A minibinder against a Spirulina DCC family thiol-disulfide oxidoreductase

A tryptophan, with a phenylalanine beside it, marked one end of the binding site on this target, a thiol-disulfide oxidoreductase of the DCC family from Spirulina. The rest of the site was largely helical and rich in leucine and methionine.

The target sequence, possibly a single domain of the protein, was: MANPRYHVIYDGNCNLCVTFTQLLEQFDRGHLFDYTPMQDEATLAQWGIACQSGALGMILLDAQNPNHKWQGSAAAEEIARLLPLGDLFVQMYRNIPGMKPMGDRIYDQVRDNRYAWFGERESTYYSERRST

The starting design, a 94-residue minibinder, was: SSELNKLKLAILKFVYNLAKANPDLMKEFVEFLREALELVKKKLEEEGMSEEDREYLRIYSELMDEFYNVVMAVAAGESGEEVVRKFVKKLLNQ

Predicted structure:
């Protein structure tokens, strides 16, 4: 049984966000993460996370220190850092002038258009690797 | 593999929509990603590259090539239908 190091909070009603979550589940062979849809208000309340609708990016929580969290593009960046070879890639991403601001803008465009581009699900996706 | 192809298809739709929305931004971004990949490769060569590192590097290089091809095709004005057709053809031939 793995104790995850981090909690990933995703939009379980967004087709793109669910696809990303499922791909992350595939790459996370070391079981660093568990995955909770932001629609699971009871679990979020246990972590002190207010339910936030629609326009929020993903949230990453440090399971050992729940006051330490990343939101939006920062969450995506930290997740990327934790994937195989990710620390080196994120080092380069942060050190190439202009790259991080561009990545942040791309994230914001995706977040703001995710339903229009990829559609909304009729029911929330609940990962089998959920915390609760 | 089937899992890698599933990943490539999921990312195709994502990259296509971003490239359609802002082709100049995406062109610049994929060039930066290529630079980052080369720097990571150089760093691993200096420190010693495990078999696992080599496999992940190959996977990331393939994904980068796919991203680049999609972005350049969209920036050149190719239709979404043509871009998808080319991509699917490459997957079936691999």
């Amino acid at each position: 049984m793995a104790n995850p190091r981090y909690h990933v909070i995703y939009d379980g009603n967004c087709n793109l966000c669910v696809t990303f979550t499922q791909l992350l589940e595939q790459f996370d062979r070391g079981h660093l993460f568990d995955y909770t849809p932001m629609q699971d208000e009871a679990t979020l309340a246990q972590w002190g996370i207010a339910c936030q609708s629609g326009a929020l990016g993903m949230i990453l929580l440090d399971a050992q220190n729940p006051n330490h969290k990343w939101q939006g593009s920062a969450a995506a960046e930290e997740i990327a850092r934790l994937l195989p070879l990710g620390d080196l890639f994120v080092q380069m991403y942060r050190n190439i002038p202009g790259m991080k601001p561009m990545g942040d803008r791309i994230y914001d465009q995706v977040r703001d258009n995710r339903y229009a581009w990829f559609g909304e699900r009729e029911s929330t996706y609940y990962s089998e690797r959920r915390s609760t | 593999s089937s899992e890698l192809n599933k990943l490539k298809l999921a990312i195709l739709k994502f990259v296509y929509n971003l490239a359609k929305a802002n082709p100049d931004l995406m062109k610049e971004f994929v060039e930066f990603l290529r630079e980052a990949l080369e720097l990571v490769k150089k760093k691993l060569e200096e420190e010693g590259m495990s078999e696992e590192d080599r496999e992940y590097l190959r996977i990331y290089s393939e994904l980068m090539d796919e991203f680049y091809n999609v972005v350049m095709a969209v920036a050149a004005g190719e239709s979404g239908e043509e871009v998808v057709r080319k991509f699917v053809k490459k997957l079936l031939n691999q």

All structures and binding effects described here were predicted by computer, not measured in a laboratory.

Three binder helices met the target. The first ran from the target's Leu23 to its Trp117 and Phe118, the second lay along the nonpolar residues from Leu85 to Ile106, and the third reached Phe27, Pro84 and Leu85. Each mutant was made from the working design, meaning the best one so far, and compared with it.

(1) With tyrosine in place of Leu18, in the binder's first helix, predicted affinity was similar to that of the starting design. The leucine had rested against the target's Ile106, Val110 and Trp117. Tyrosine kept those neighbors and added a hydrogen bond to the target's Gln109, while the binder's Met26 lost touch with Ile106. A hydrogen bond at a protein surface competes with water, which may explain the lack of gain. The swap was not kept.

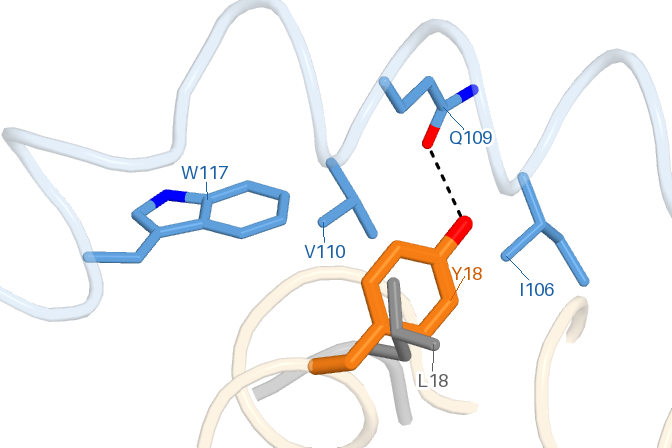
Tyrosine (new side chain, orange) in place of Leu18 (old side chain, gray), with the target's Ile106, Gln109, Val110 and Trp117 in blue. Only one of the repeated predictions is pictured each time, with dashes for its possible hydrogen bonds; the text counts only contacts that most of the models share.

(2) Given histidine in place of Asn17, also in the first helix, the binder was predicted to bind better. Asparagine had lain against the target's Trp117 and Phe118. Histidine touched both and also formed a hydrogen bond to the backbone of Trp117. Its flat ring plausibly suited these aromatic neighbors better than a small amide did, while still offering a polar group. This mutant became the working design.

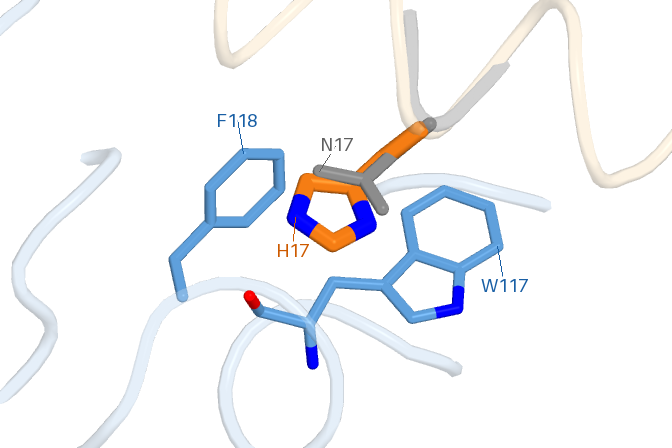
Histidine in place of Asn17, beside the target's Trp117 and Phe118.

(3) Leucine in place of Phe14, one turn earlier in that helix, strengthened predicted binding. The phenylalanine had contacted the target's Leu16, Val110 and Phe118. Leucine retained these and, though smaller, also reached Phe20 and Trp117. The rigid ring may have been an awkward shape for this spot, with the branched side chain settling in more easily. Leu14 was carried forward alongside His17.

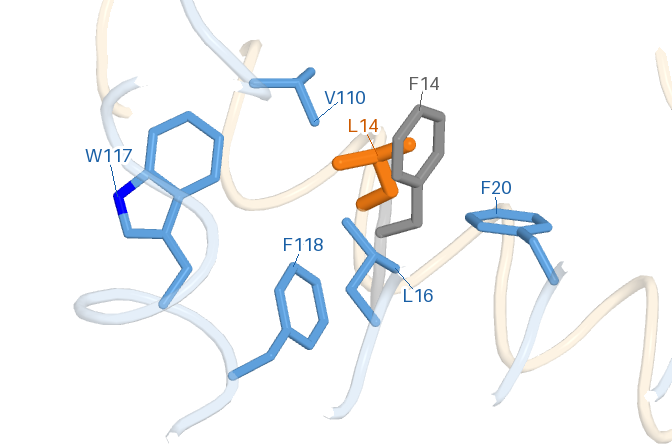
Leucine in place of Phe14, among the target's Leu16, Phe20, Val110, Trp117 and Phe118.

(4) The model estimated that methionine in place of Leu7, near the start of the first helix, did not change binding. Leucine had leaned on the target's Leu23, and the longer methionine touched Gln22 as well. Both side chains could apparently cover Leu23, and the extra reach toward a polar residue seemed to add little. Leu7 stayed.

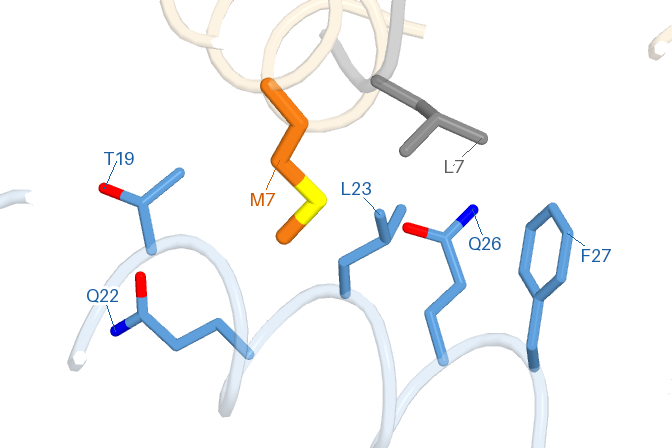
Methionine in place of Leu7, near the target's Thr19, Gln22, Leu23, Gln26 and Phe27.

(5) In the modelled complex, a mutant with glutamate in place of Ala10 and valine in place of Leu18 bound more favorably than the working design. Within the first helix, alanine had only grazed the target's Thr19, whereas glutamate was long enough to lie against it. Valine held on to the target's Ile106 and Trp117 but gave up Val110, and the binder's Met26 lost contact with Ile106. The gain could have come from covering Thr19, from a shorter side chain beside Trp117, or from both. Neither swap was tested alone, and both entered the working design.

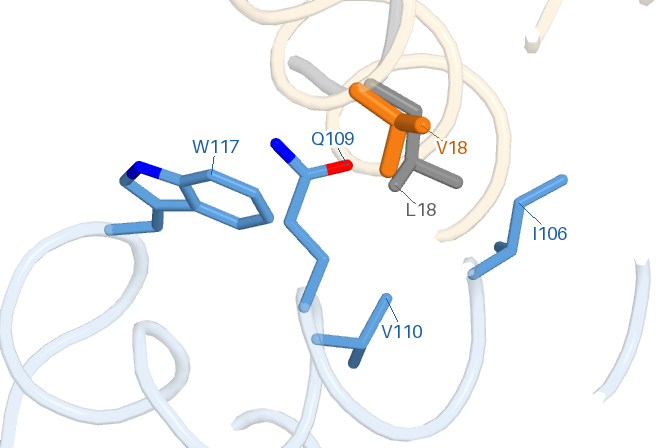
Valine in place of Leu18, with the target's Ile106, Gln109, Val110 and Trp117.

(6) With leucine in place of Phe29 and glutamate in place of Phe32, both in the second helix, predicted affinity was far lower. Phe29 had spread across the target's Tyr93, Met99, Met102, Gly103 and Ile106, of which leucine reached only Met102. Phe32 had met the target's Ile96, Met99 and Met102; glutamate lay against Ile96, Gly98 and Met99, bringing a charge to a nonpolar surface. Contacts shifted along the first helix too, with Leu14 leaving the target's Trp117 and Glu3 gaining a hydrogen bond to its Gln26. Lost hydrophobic coverage and a poorly placed charge were both likely causes, though their shares could not be separated. Both phenylalanines were retained.

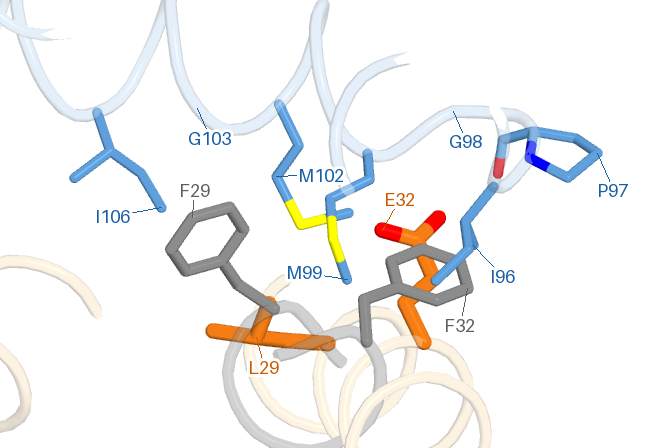
Leucine in place of Phe29 and glutamate in place of Phe32, facing the target's Ile96, Met99, Met102, Gly103 and Ile106.

(7) Given aspartate in place of Leu14 and isoleucine in place of His17, the binder was expected to bind about as well as before. Aspartate still touched the target's Leu16 and Phe118 but lost Val110 and Trp117, while isoleucine took over histidine's contacts with Trp117 and Phe118. Nearby in the first helix, Val18 moved from the target's Ile106 onto Val110 and Phe118, and Ala21 met Trp117. This repacking may have offset the cost of a charge among nonpolar residues, so the result did not establish that aspartate alone was harmless. Neither swap was adopted.

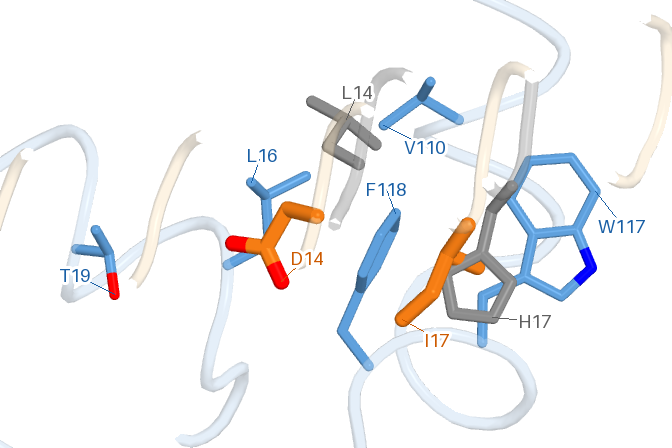
Aspartate in place of Leu14 and isoleucine in place of His17, near the target's Leu16, Val110, Trp117 and Phe118.

(8) Tyrosine in place of Val40, in the second helix, greatly weakened predicted binding. Valine had sat against the target's Leu88 and Phe89. Tyrosine added contacts with Leu85 and Met92 and a hydrogen bond to the Leu85 backbone. However, the binder's Leu57 came away from Leu85, its Met64 from Phe89 and its Glu35 from Ile96. The large ring probably acted as a wedge, gaining contacts for itself while pushing its neighbors off the target. Val40 stayed.

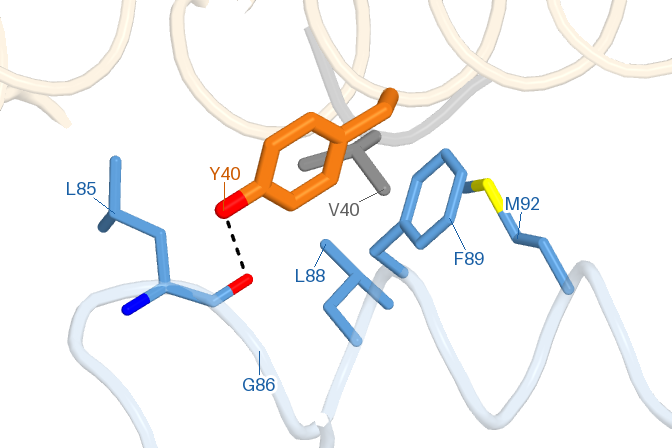
Tyrosine in place of Val40, with the target's Leu85, Leu88, Phe89 and Met92.

(9) By the model's estimate, serine in place of Ala36, one turn earlier, left binding much the same. Alanine had touched the target's Phe89 and Met99, and serine touched Phe89 and Met92. The binder's Phe32 shifted from the target's Met102 toward Met92 and Tyr93. A small hydroxyl seemed to be absorbed by such local adjustments without net benefit, and the swap was dropped.

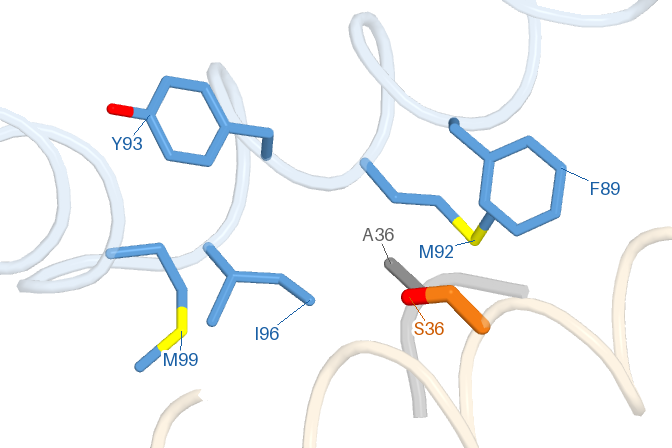
Serine in place of Ala36, near the target's Phe89, Met92 and Met99.

(10) The mutant with lysine in place of Tyr60, in the third helix, bound less favorably in the model than the working design. Tyrosine had lain against the target's Phe27 and Leu85 and formed a hydrogen bond to the backbone of Pro84. Lysine made no lasting contact with the target. A flexible, charged side chain presumably preferred water to this nonpolar patch, forfeiting both the ring packing and the hydrogen bond. Tyr60 was retained.

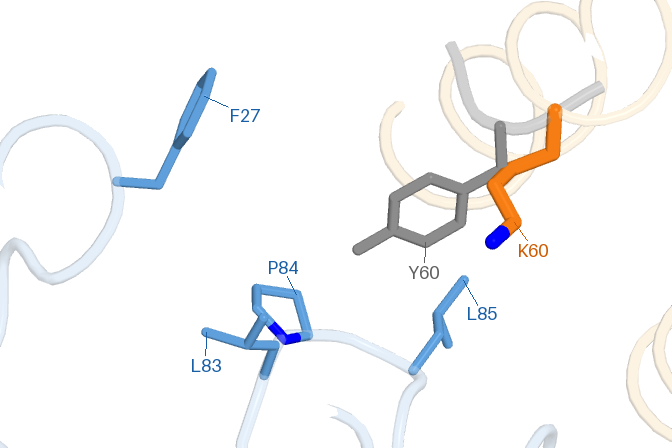
Lysine in place of Tyr60, near the target's Phe27, Pro84 and Leu85.

(11) Methionine in place of Leu7 was tried again, now with Glu10 and Val18 present, and predicted affinity was similar to that of the working design. In this background leucine already touched the target's Thr19, Gln22 and Leu23, and methionine added Gln26. As before, reaching another glutamine brought no evident advantage, and leucine remained.

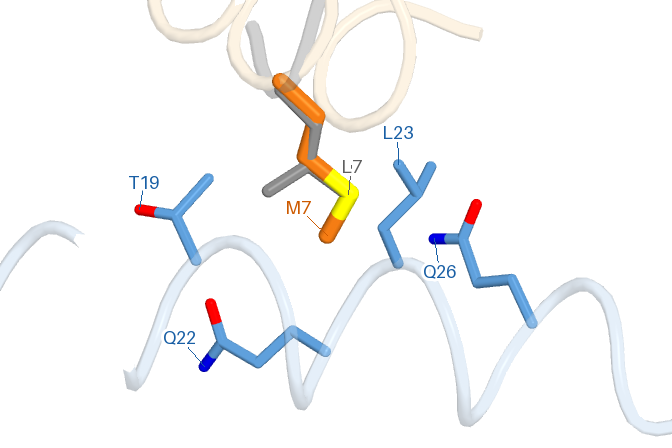
Methionine in place of Leu7, with the target's Thr19, Gln22, Leu23 and Gln26.

(12) Given asparagine in place of Ala36, the binder was predicted to bind no differently. Asparagine kept alanine's contacts with the target's Phe89 and Met99, added Met92 and Ile96, and formed a hydrogen bond to the Phe89 backbone. Meanwhile the binder's Phe29 left Met99, and its Glu35 and Leu39 left Ile96. Gains and losses along the second helix appeared to cancel, much as with serine, so Ala36 stayed.

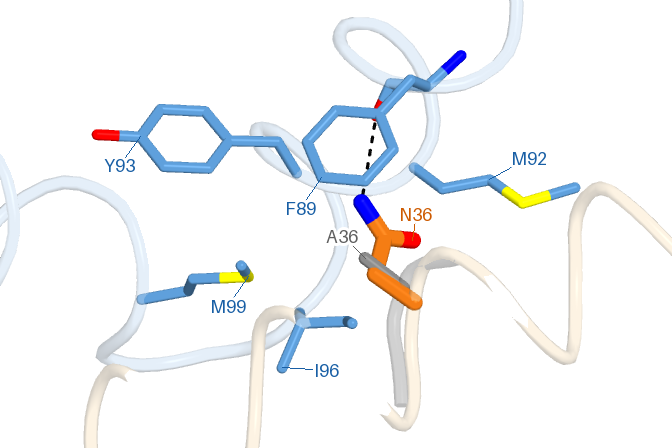
Asparagine in place of Ala36, among the target's Phe89, Met92, Ile96 and Met99.

(13) Isoleucine in place of Leu4, together with phenylalanine in place of Leu7, left predicted binding about where it was. At the start of the first helix, Leu4 had only brushed the target's Leu23, Gln26 and Phe27, whereas isoleucine settled against Phe27. Phenylalanine kept the target's Leu23 and traded Thr19 and Gln22 for Phe20, while the binder's Leu14 lost Trp117. This end of the helix seemed to accept several hydrophobic shapes without preferring one. Neither swap was kept.

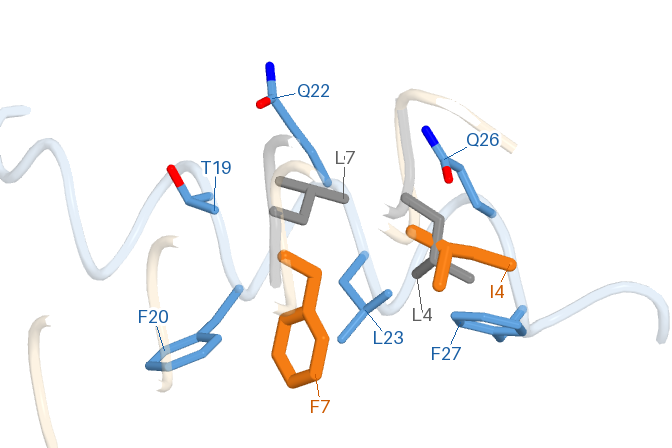
Isoleucine in place of Leu4 and phenylalanine in place of Leu7, near the target's Thr19, Phe20, Gln22, Leu23 and Phe27.

(14) The model indicated that lysine in place of Glu35, in the second helix, made little difference to binding. Both side chains lay against the target's Ile96. Since reversing the charge had no clear effect, the contact probably relied on the carbon stretch that the two residues share. Glu35 remained.

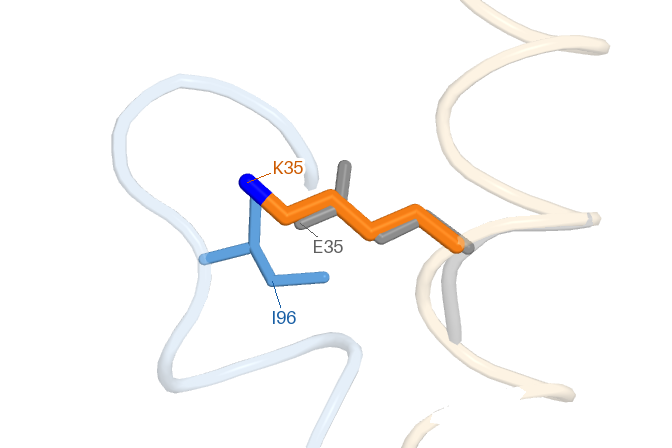
Lysine in place of Glu35, beside the target's Ile96.

(15) A mutant with glutamine in place of Asn22 and aspartate in place of Glu55 bound about as favorably in the model as the working design. Asn22, in the loop after the first helix, had skimmed the target's Arg105 and Gln109, and glutamine skimmed only Gln109. Position 55, in the third helix, stayed clear of the target with either residue. These conservative swaps lay at or beyond the rim of the interface, which probably limited their effect. Neither was carried forward.

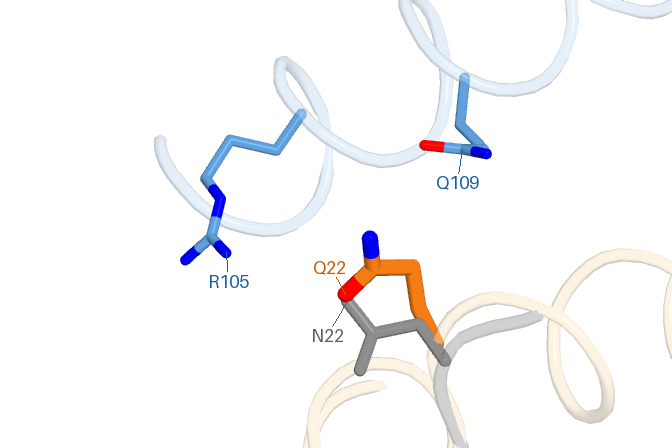
Glutamine in place of Asn22, near the target's Arg105 and Gln109.

(16) With tryptophan in place of Phe29, predicted affinity was similar. Tryptophan covered the same target residues as phenylalanine, namely Tyr93, Met99, Met102, Gly103 and Ile106, and added a hydrogen bond to the Met99 backbone. The patch apparently had room for a larger ring, but phenylalanine may already have supplied the packing that mattered. Phe29 stayed.

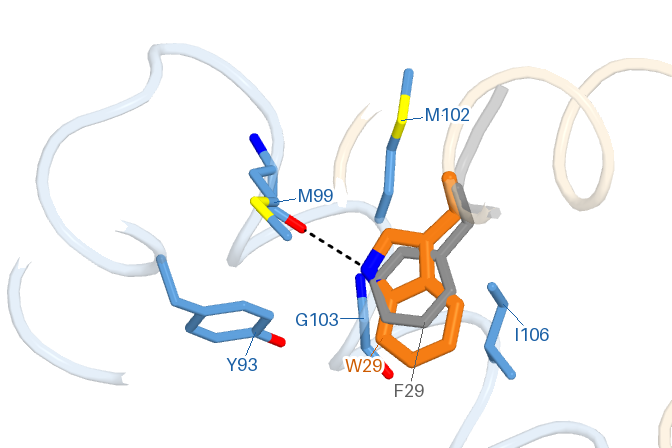
Tryptophan in place of Phe29, against the target's Tyr93, Met99, Met102, Gly103 and Ile106.

(17) Given serine in place of Asn22, the binder was expected to bind no better or worse. Where asparagine had made only glancing contact from the loop, serine formed a hydrogen bond to the target's Gln109. As with tyrosine at position 18, bonding to this glutamine brought no predicted gain, perhaps because water served it equally well. The swap was set aside.

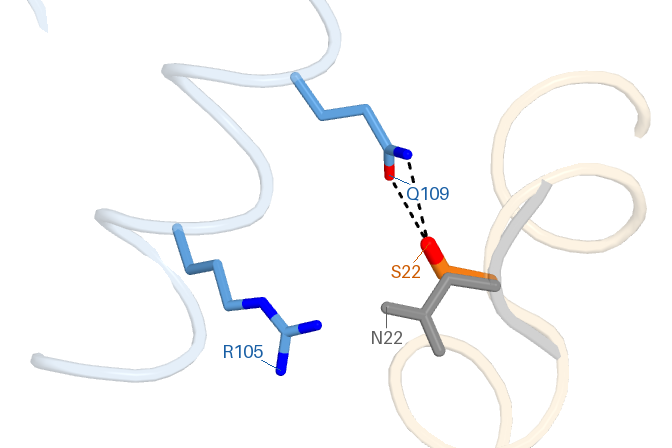
Serine in place of Asn22, with the target's Arg105 and Gln109.

(18) Leucine in place of His17 and tyrosine in place of Leu25 together left predicted binding essentially unchanged. Leucine, like histidine, lay against the target's Trp117 and Phe118. At the start of the second helix, tyrosine kept the contacts with the target's Met102 and Arg105 and formed a hydrogen bond to the arginine, but lost Ile106. That exchange may have been roughly even, although opposing effects of the two swaps could not be excluded. Neither was adopted.

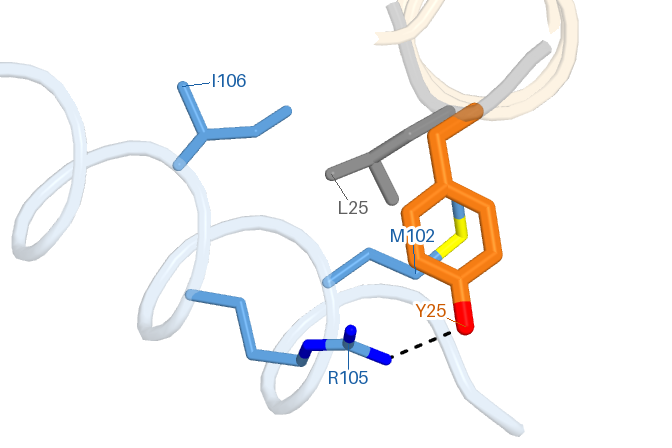
Tyrosine in place of Leu25, near the target's Met102, Arg105 and Ile106.

The best design overall was the fifth mutant, which differed from the start by Glu10, Leu14, His17 and Val18, all in the first helix. It was predicted to bind far better than the starting design, and its interface was modelled with confidence.

Its sequence was: SSELNKLKLEILKLVYHVAKANPDLMKEFVEFLREALELVKKKLEEEGMSEEDREYLRIYSELMDEFYNVVMAVAAGESGEEVVRKFVKKLLNQ

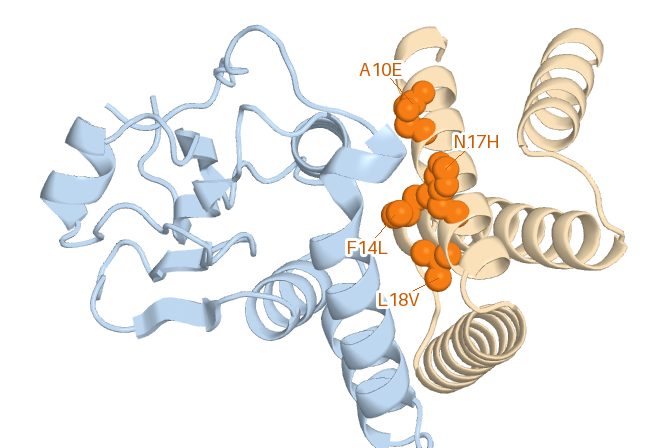
The final complex, with the target in pale blue, the binder in pale orange and the side chains that differ from the start as orange spheres.

The predictions favored broad nonpolar coverage by side chains that fitted without displacing their neighbors. Around the target's Trp117 and Phe118, they preferred leucine to phenylalanine at binder position 14 and histidine to asparagine at 17, where isoleucine and leucine also held level in paired swaps. Valine at 18 and glutamate at 10, against the target's Thr19, were favored as a pair.

Along the second helix, the predictions supported keeping aromatic rings at 29 and 32 over the target's Ile96, Met99, Met102 and Ile106, with phenylalanine or tryptophan serving at 29. Position 40 suited a compact hydrophobic residue against the target's Leu88 and Phe89, and position 60 a tyrosine that covered Phe27 and Leu85 and bonded to the Pro84 backbone. Binder positions 7, 22, 35 and 36 tolerated the alternatives tried.

The changes to avoid, by these predictions, were a bulky ring at 40, lysine at 60, and a smaller side chain at 29 combined with a charge at 32. An added hydrogen bond was seldom accompanied by better predicted binding, and it did not compensate when the surrounding packing was disrupted.